The target, a chalcone/stilbene synthase C-terminal domain-containing protein from Nitrososphaerota, poses a mixed chemical problem. Its site sets aromatic rings, which favor burial, beside arginine and lysine side chains, which need water or polar partners. The binder, a nanobody, has to accommodate both.

Target sequence: MSFENLRLLKQKMPREYEKIKIWGFHTAGKRFVDYITQKCRIEKSQAKLTYDLMRETGNTGAVSSLQFMKKVVDKKLLSQNSLGCFFDYGWEGVNLLPFKKL

Starting nanobody: QVQLVESGGGLVQVGGSLRLSCVVSGSAPGIIHMGWYRQAPGKRREMVADIDLFGILDYAGSVKGRFTISRDNAKKTSYLQMNNVKPEDTGVYYCRLDAERDYWGQGTQVTVSS

Here is the predicted structure of the unmutated complex.
């Protein structure tokens, strides 16, 4: 999935987009997460776990989608009617990994 | 450590074409922008072409329609295709990677001659 498709998700599927209450990011520093949240109009509170993990682990750790999802489950941060979404990126491109409480 | 190595510069005739390459080595997490900048003698370094992590392109007005930025993710390489070059395109071209900090290449000289 290309980066431009993230902008289109909000435009084409607004009801699904509105269900996303928690955003996770492959942690690459504050500047990276700030840029994405600003461009995508994601509230800072919706990305709080990512900012907290960056603070706890310093600037050098990448956070995998599995580590992020485990924290969401352990801290009970999703309700039954809410979605989380993990933003995973690399040289191969960008993937959005939606997930929900079972 | 991150290193950027430009290549492909040289002498090119007015109206000609040249392709610059920038190979990225090392790990650079959190890439926000990849771009090309240029500096002519006695002038400030200016943006030529840029692509952000969403694929949004930005070009200097003076190069729109003539230059194209692209990338090959498998080779970790950025390209600047320069077509219909003009004397004012002469300068040192630098690859930029905007990540946790700015990374710059050493530059490659492009000289446009009649």
């Amino acid at each position: 999935m290309s980066f431009e498709n993230l902008r289109l998700l909000k435009q084409k599927m607004p009801r699904e987009y509105e269900k996303i209450k928690i955003w996770g990011f492959h942690t690459a520093g504050k500047r990276f997460v700030d840029y994405i949240t600003q461009k995508c109009r994601i509230e800072k509170s919706q990305a709080k776990l990512t900012y907290d993990l960056m603070r706890e682990t310093g600037n050098t750790g990448a956070v995998s989608s599995l580590q992020f999802m485990k924290k969401v489950v352990d801290k009970k941060l999703l309700s039954q009617n809410s979605l989380g979404c993990f933003f995973d990126y690399g040289w191969e491109g960008v993937n959005l990994l939606p997930f929900k409480k079972l | 450590q991150v290193q950027l190595v430009e290549s492909g510069g040289g002498l090119v005739q007015v109206g000609g074409s040249l392709r610059l390459s920038c190979v990225v080595s090392g790990s650079a997490p959190g890439i926000i922008h990849m771009g090309w900048y240029r500096q002519a003698p006695g002038k400030r370094r200016e943006m030529v072409a840029d692509i952000d992590l969403f694929g949004i392109l930005d070009y200097a007005g003076s190069v729109k329609g003539r230059f194209t930025i692209s990338r090959d993710n498998a080779k970790k390489t950025s390209y600047l295709q320069m077509n219909n070059v003009k004397p004012e395109d002469t300068g040192v071209y630098y690859c930029r990677l905007d990540a946790e900090r700015d990374y710059w290449g050493q530059g490659t000289q492009v000289t446009v001659s009649s």

Numbering runs sequentially along each chain and follows no antibody scheme. All structures and changes in binding here are computed; none is measured.

At the start, the binder's CDR1 and nearby framework surround target W91, CDR2 lies against the helix bearing target Y35, and CDR3 meets target R31. Each mutant is built on the current lead, the best design so far, and compared with it.

## Mutant 1

Q: Could R101A, in CDR3, cost the binder some of its grip on the target?

A: No, the predicted grip stays about the same, and the lead stands. Binder R101 only grazes target R31, and alanine makes no lasting contact. Neighboring binder E100 gains hydrogen bonds to the backbone of target K30 and R31, without net benefit. The arginine appears dispensable.

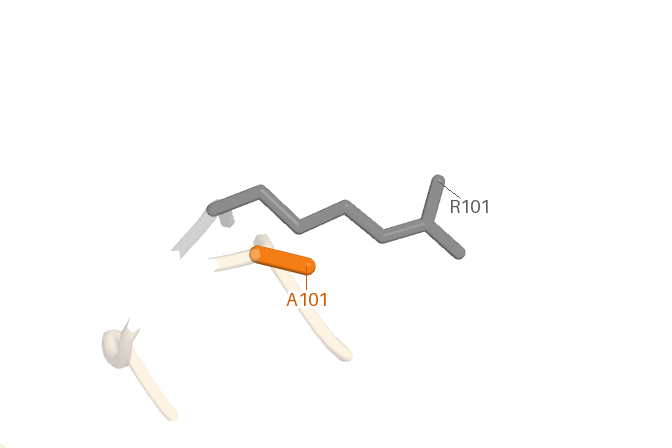
R101A has no target residue near enough to draw; in close-ups, old side chains are gray, new ones orange and target residues blue. The close-ups each come from a single predicted structure, whose polar contacts are dashed; the text goes by what most predictions agree on, which may be fewer bonds.

## Mutant 2

Q: Could you say whether G30S/L53V, spanning CDR1 and CDR2, is favorable for binding?

A: It is predicted to be neutral and is not kept. Unlike glycine, binder S30 rests against target F32 and hydrogen-bonds to Y89. Valine preserves the leucine's contacts with target F32 and Y35 and adds V94. Losses elsewhere, including binder N73's hydrogen bond to the target W91 backbone, may offset these gains.

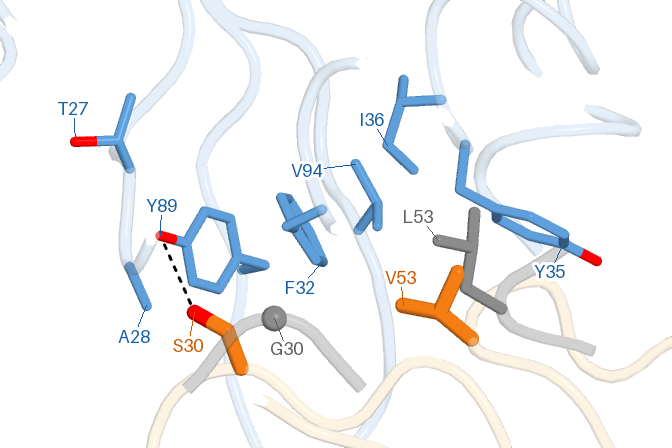
G30S/L53V with target F32, Y35, Y89 and V94.

## Mutant 3

Q: Would I32L/L53S be expected to bind less well than the current lead?

A: Yes, far weaker binding is predicted, and the pair is dropped. In the lead, binder I32 and L53 both cover target F32 and Y35, with I32 also reaching R31. The mutant cannot be placed reliably. Small, polar serine may leave those rings uncovered, or leucine's different branching may fit poorly at 32.

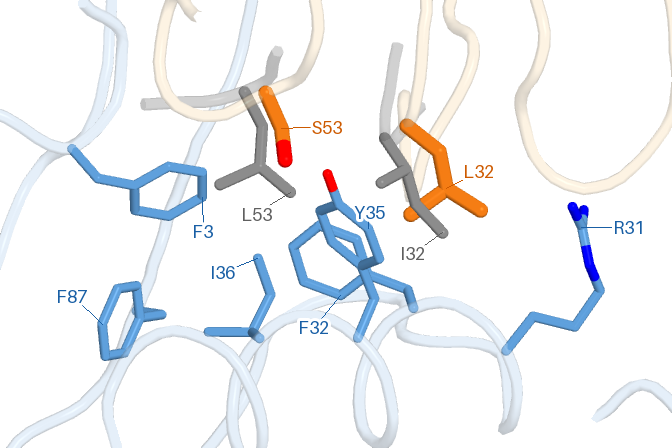
I32L/L53S with target R31, F32, Y35 and I36.

## Mutant 4

Q: True or false: G30E/F54R would outperform the current lead.

A: False, it is predicted to underperform badly and is discarded. Binder F54 normally nestles among target F3, Y35, I36, K39, C40 and F87, while G30 skims target F32 and Y89. No dependable complex emerges. Either substitution brings charge to a largely nonpolar surface, plausibly at a high cost in lost hydration.

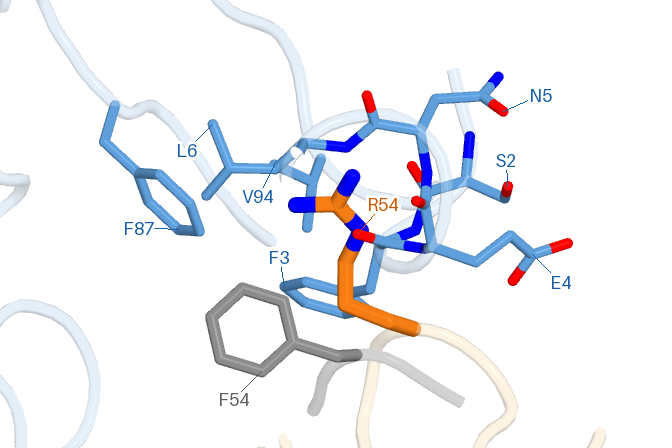
F54R, laid onto the earlier design's pose, with target F3, E4, L6 and F87.

## Mutant 5

Q: What does L53E/D98N do to the interaction with the target?

A: It greatly loosens the predicted interaction, so the lead stays. The modelled placement is too uncertain to read. Glutamate puts a charge where binder L53 lies against target F32 and Y35, and asparagine removes the charge behind binder D98's salt bridge to target R31. Either could hurt.

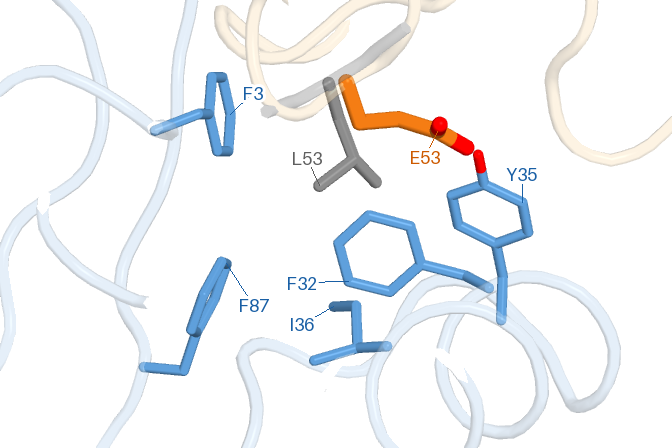
L53E, laid onto the earlier design's pose, with target F32, Y35 and I36.

## Mutant 6

Q: Could I31P/I56D cost the binder some of its grip?

A: No, the predicted grip tightens, and this becomes the current lead. Binder I56 only brushes target R7, whereas D56 forms salt bridges with R7 and K39; binder D52 now pairs with K39 too. Proline keeps the isoleucine's contact with target W91, and binder A28 gains a backbone hydrogen bond to that residue. Charge pairing and a stiffer CDR1 could both help, apparently outweighing lost contacts with target Y35 and R31 elsewhere.

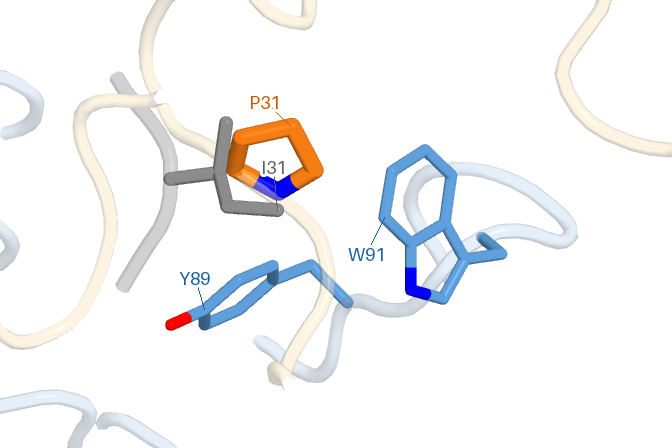
I31P with target Y89 and W91.

## Mutant 7

Q: Is D52L/D56Y, in CDR2, a favorable change for binding?

A: No, it is predicted to be strongly unfavorable and is rejected. Binder D52 hydrogen-bonds to target Y35 and pairs with K39, while binder D56 pairs with target R7 and K39. With both replaced, there is no trustworthy binding arrangement. Bulkier, uncharged side chains probably leave this basic patch poorly matched.

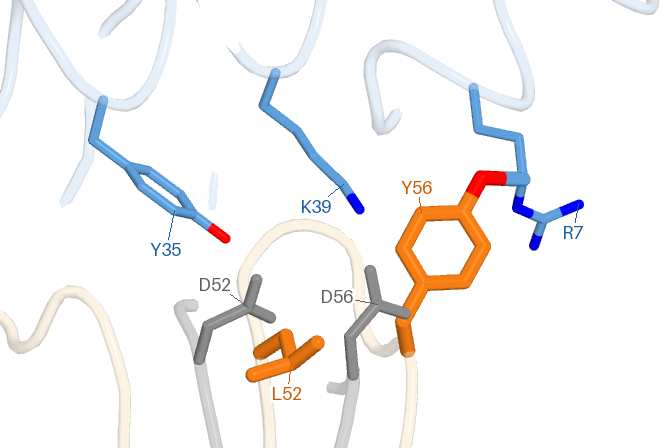
D52L/D56Y with target R7, Y35 and K39.

## Mutant 8

Q: Would weaker binding be expected from P31K/D56S?

A: Yes, much weaker binding is predicted, and the lead is unchanged. Lysine replaces the rigid proline against target W91 with a flexible, charged chain, and serine cannot maintain the salt bridges to target R7 and K39. The complex is too uncertain to show which matters more.

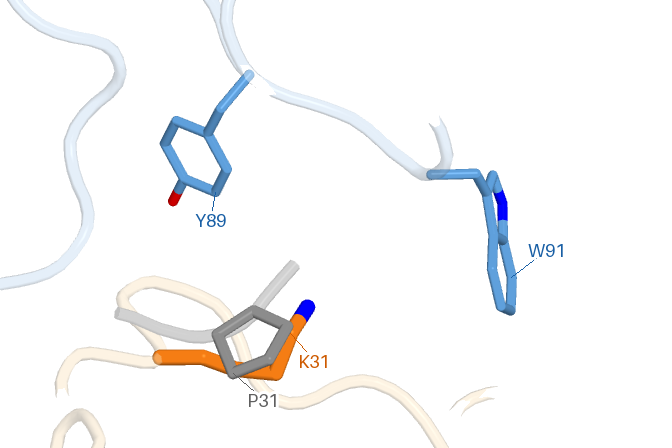
P31K with target Y89 and W91.

## Mutant 9

Q: True or false: P29L, in CDR1, would outperform the current lead.

A: False, the two are predicted to roughly tie, so proline stays. Binder P29 sits at the fringe of target A28, Y89 and W91. Leucine settles against A28 alone, apparently too small a gain to matter.

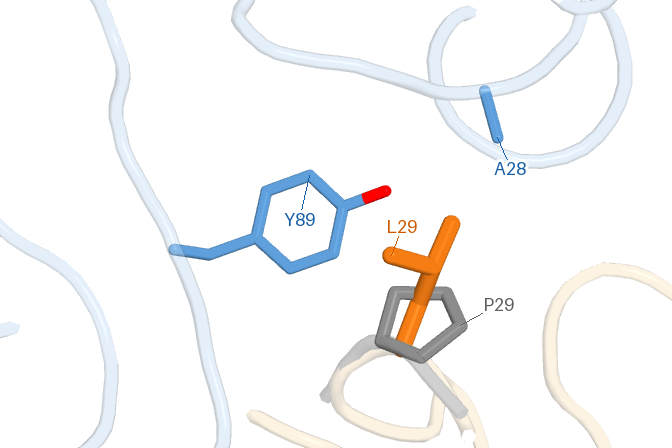
P29L with target A28 and Y89.

## Mutant 10

Q: What does L53F/D98N do to the interaction?

A: It loosens the predicted interaction and is not adopted. Binder L53 now lies against target Y35, I36, F87 and V94; phenylalanine trades Y35 for F32 and Y89. Binder N98 only skims target R31, where aspartate forms a salt bridge. Losing that bridge is a plausible cause, but the larger ring may share the blame.

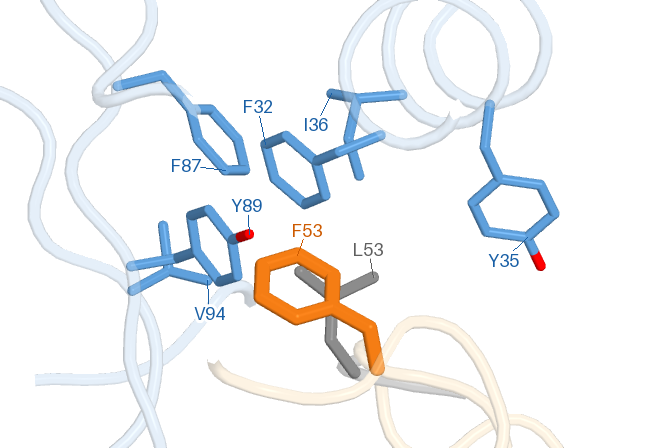
L53F with target F32, Y35, I36, F87, Y89 and V94.

## Mutant 11

Q: Could F54Y cost the binder some of its grip?

A: Yes, the predicted grip loosens, and phenylalanine stays. Tyrosine retains contact with target I36, K39 and C40, exchanges F87 for F3, and gains a backbone hydrogen bond with target S2. The added hydroxyl may be awkward to house in this mostly nonpolar pocket, a cost the new bond does not seem to repay.

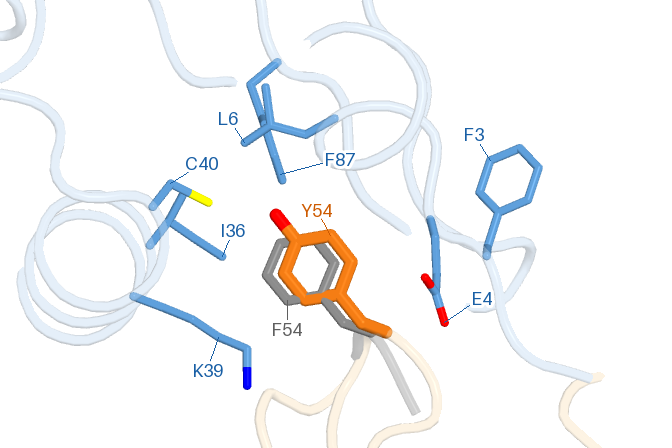
F54Y with target F3, I36, K39, C40 and F87.

## Mutant 12

Q: Could you say whether R96K/D102N, in CDR3, is favorable?

A: It is computed to be neither helpful nor harmful, and is set aside. Binder R96 holds a positive charge near target R31, while lysine makes no persistent contact. Position 102 remains at the edge of R31. Relieved repulsion may cancel against the lost negative charge, or both effects may be small.

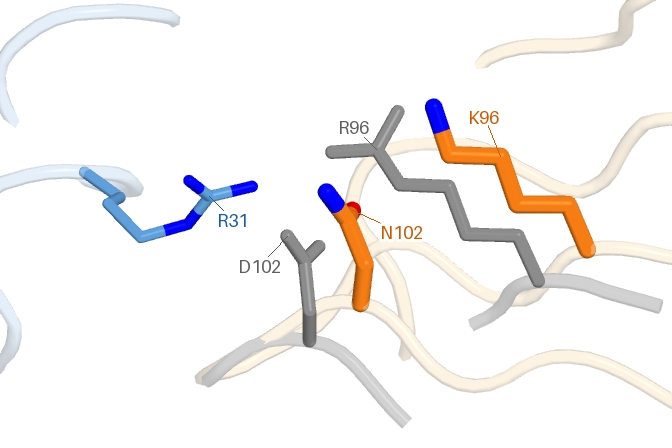
R96K/D102N with target R31.

## Mutant 13

Q: Would L53W be expected to bind less well than the current lead?

A: Yes, weaker binding is predicted, so leucine remains. Tryptophan keeps target F87 and V94 and reaches G93, but leaves Y35 and I36. Binder F54 also switches from target F87 to Y35. The large indole seems to disturb how these neighbors share the hydrophobic surface.

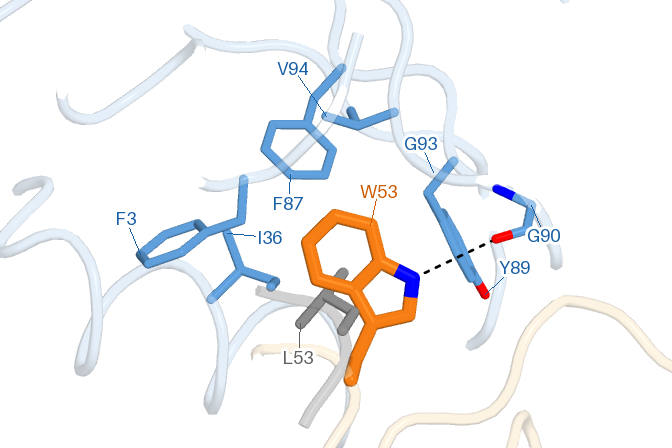
L53W with target I36, F87, G93 and V94.

## Mutant 14

Q: True or false: L53I would outperform the current lead.

A: False, a near tie is predicted, and the lead holds. Isoleucine keeps target V94 and exchanges Y35, I36 and F87 for F32 and Y89. Together with the earlier valine, this suggests that moderate size and nonpolar character matter more at binder position 53 than exact partners.

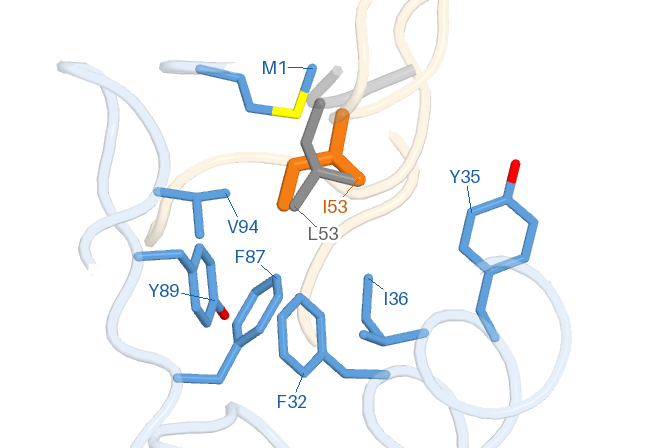
L53I with target F32, Y35, I36, F87, Y89 and V94.

## Mutant 15

Q: What does P31G/L53F do to the interaction?

A: It sharply loosens the predicted interaction and is abandoned. No credible placement is found. Glycine removes the proline ring from target W91 and frees the CDR1 backbone, while phenylalanine adds bulk near target I36 and F87. L53F still allows a defined complex in mutant 10, which casts suspicion on P31G without isolating it.

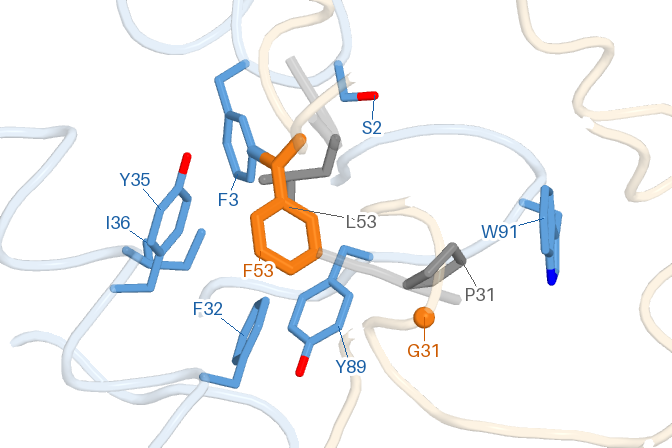
P31G/L53F with target F32, Y35, I36, Y89 and W91.

## Mutant 16

Q: Could P29F/A99L cost the binder some of its grip?

A: No, the predicted grip tightens, and both substitutions enter the current lead. Where proline makes only glancing contact, binder F29 spreads across target H26, T27, A28 and Y89 and makes a backbone hydrogen bond with W91. Binder S27 takes over binder A28's bond to W91. Binder L99, like alanine, hardly meets target R31. The contacts point to the broad aromatic ring, which reaches more than leucine does at 29, though neither substitution is tested alone.

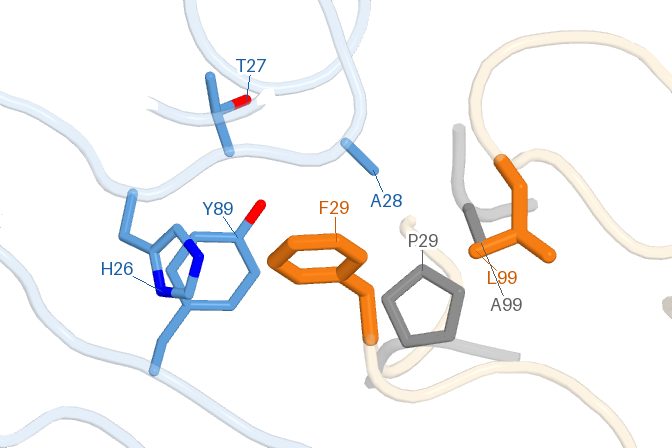
P29F/A99L with target H26, T27, A28 and Y89.

## Mutant 17

Q: Is G30P a favorable change for binding?

A: Yes, it is predicted to be favorable and becomes the current lead. Binder G30 only brushes target G90 and W91, whereas proline fits against both and Y89. Binder H33 also gains a hydrogen bond to target Y35. Added nonpolar surface and a more rigid loop probably outweigh the losses, which include binder F29's hydrogen bond and M34's contact with target W91.

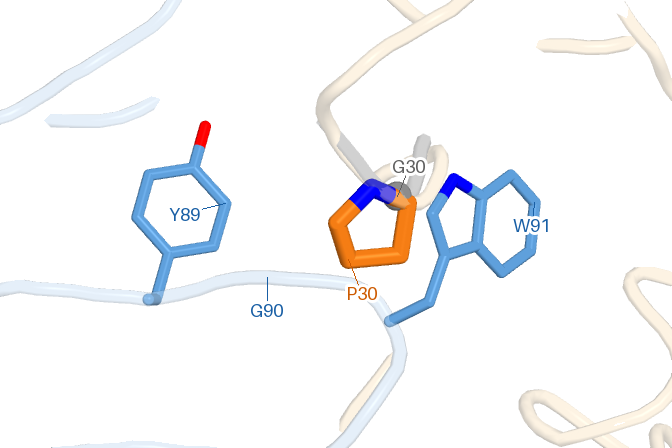
G30P with target Y89, G90 and W91.

## Mutant 18

Q: Would P30G/D98K be expected to bind less well than the current lead?

A: Yes, far weaker binding is predicted, and neither substitution is kept. Glycine gives up the proline's fit against target Y89, G90 and W91. Lysine breaks the salt bridge to target R31 and brings a like charge near it. Binder I32 and H33 also lose interactions with target Y35. Reversing G30P should cost something, and the charge reversal probably adds to it.

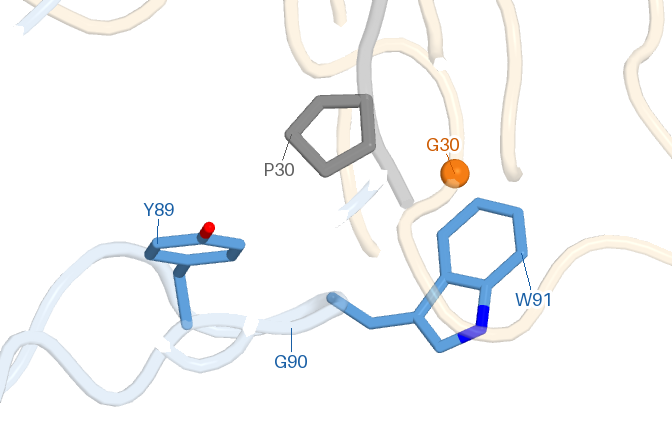
P30G with target Y89, G90 and W91.

## Mutant 19

Q: True or false: F54H would outperform the current lead.

A: False, it is predicted to underperform, so F54 remains. Histidine keeps target F3 and K39 and gains a backbone hydrogen bond with Y35, but loses R7, I36 and C40. Binder H33's bond to target Y35 and binder D56's salt bridge to target R7 also disappear. The smaller, more polar ring seems to fill the pocket less well.

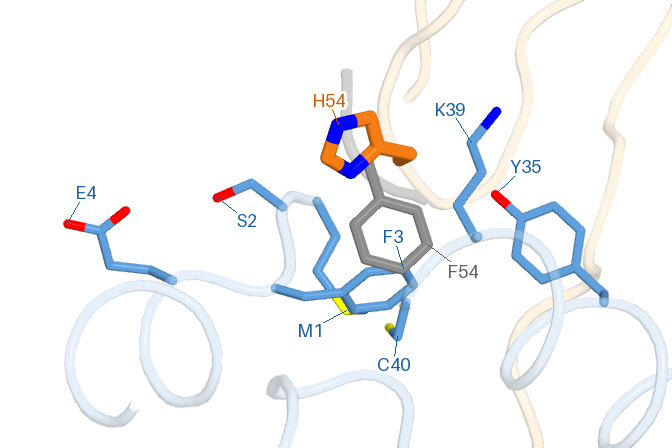
F54H with target F3, Y35, K39 and C40.

## What the target wants

The best design is mutant 17, carrying P29F/G30P/I31P/I56D/A99L. Its predicted binding is far better than that of the starting nanobody, and its modelled interface is moderately confident.

Final nanobody: QVQLVESGGGLVQVGGSLRLSCVVSGSAFPPIHMGWYRQAPGKRREMVADIDLFGDLDYAGSVKGRFTISRDNAKKTSYLQMNNVKPEDTGVYYCRLDLERDYWGQGTQVTVSS

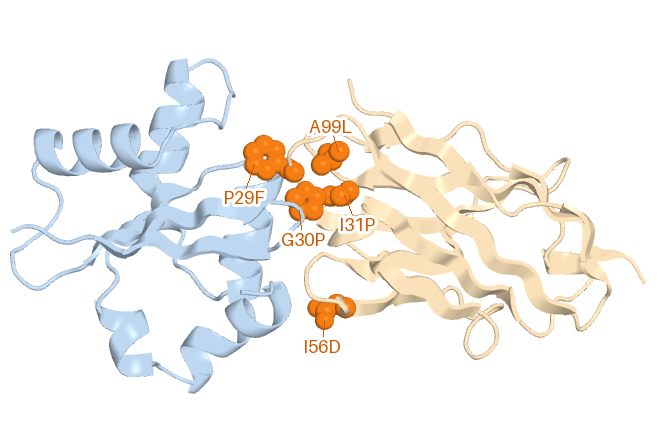
The final complex, with the target pale blue, the binder pale orange and side chains that differ from the start as orange spheres.

The predictions favor a rigid, nonpolar CDR1 over the target's Y89 to W91 stretch: a broad ring at binder position 29 that also reaches target H26 to A28, followed by prolines at 30 and 31. Binder I32 and H33 cover target Y35.

In CDR2, they favor a medium aliphatic side chain at binder position 53, near target F3 and F32, and phenylalanine at 54, against target F3, Y35, I36 and C40. Around this core they favor acids: binder D52 and D56 facing target K39 and R7, and binder D98 facing target R31. The evidence for these acids comes from paired substitutions, so their individual worth is uncertain. Binder position 101 appears tolerant.

The predictions argue most directly against tryptophan at binder position 53 and tyrosine or histidine at 54. Less directly, they discourage polar or charged residues in the hydrophobic core, glycine or lysine at 31, and removing or reversing the negative charges that face the target's basic side chains.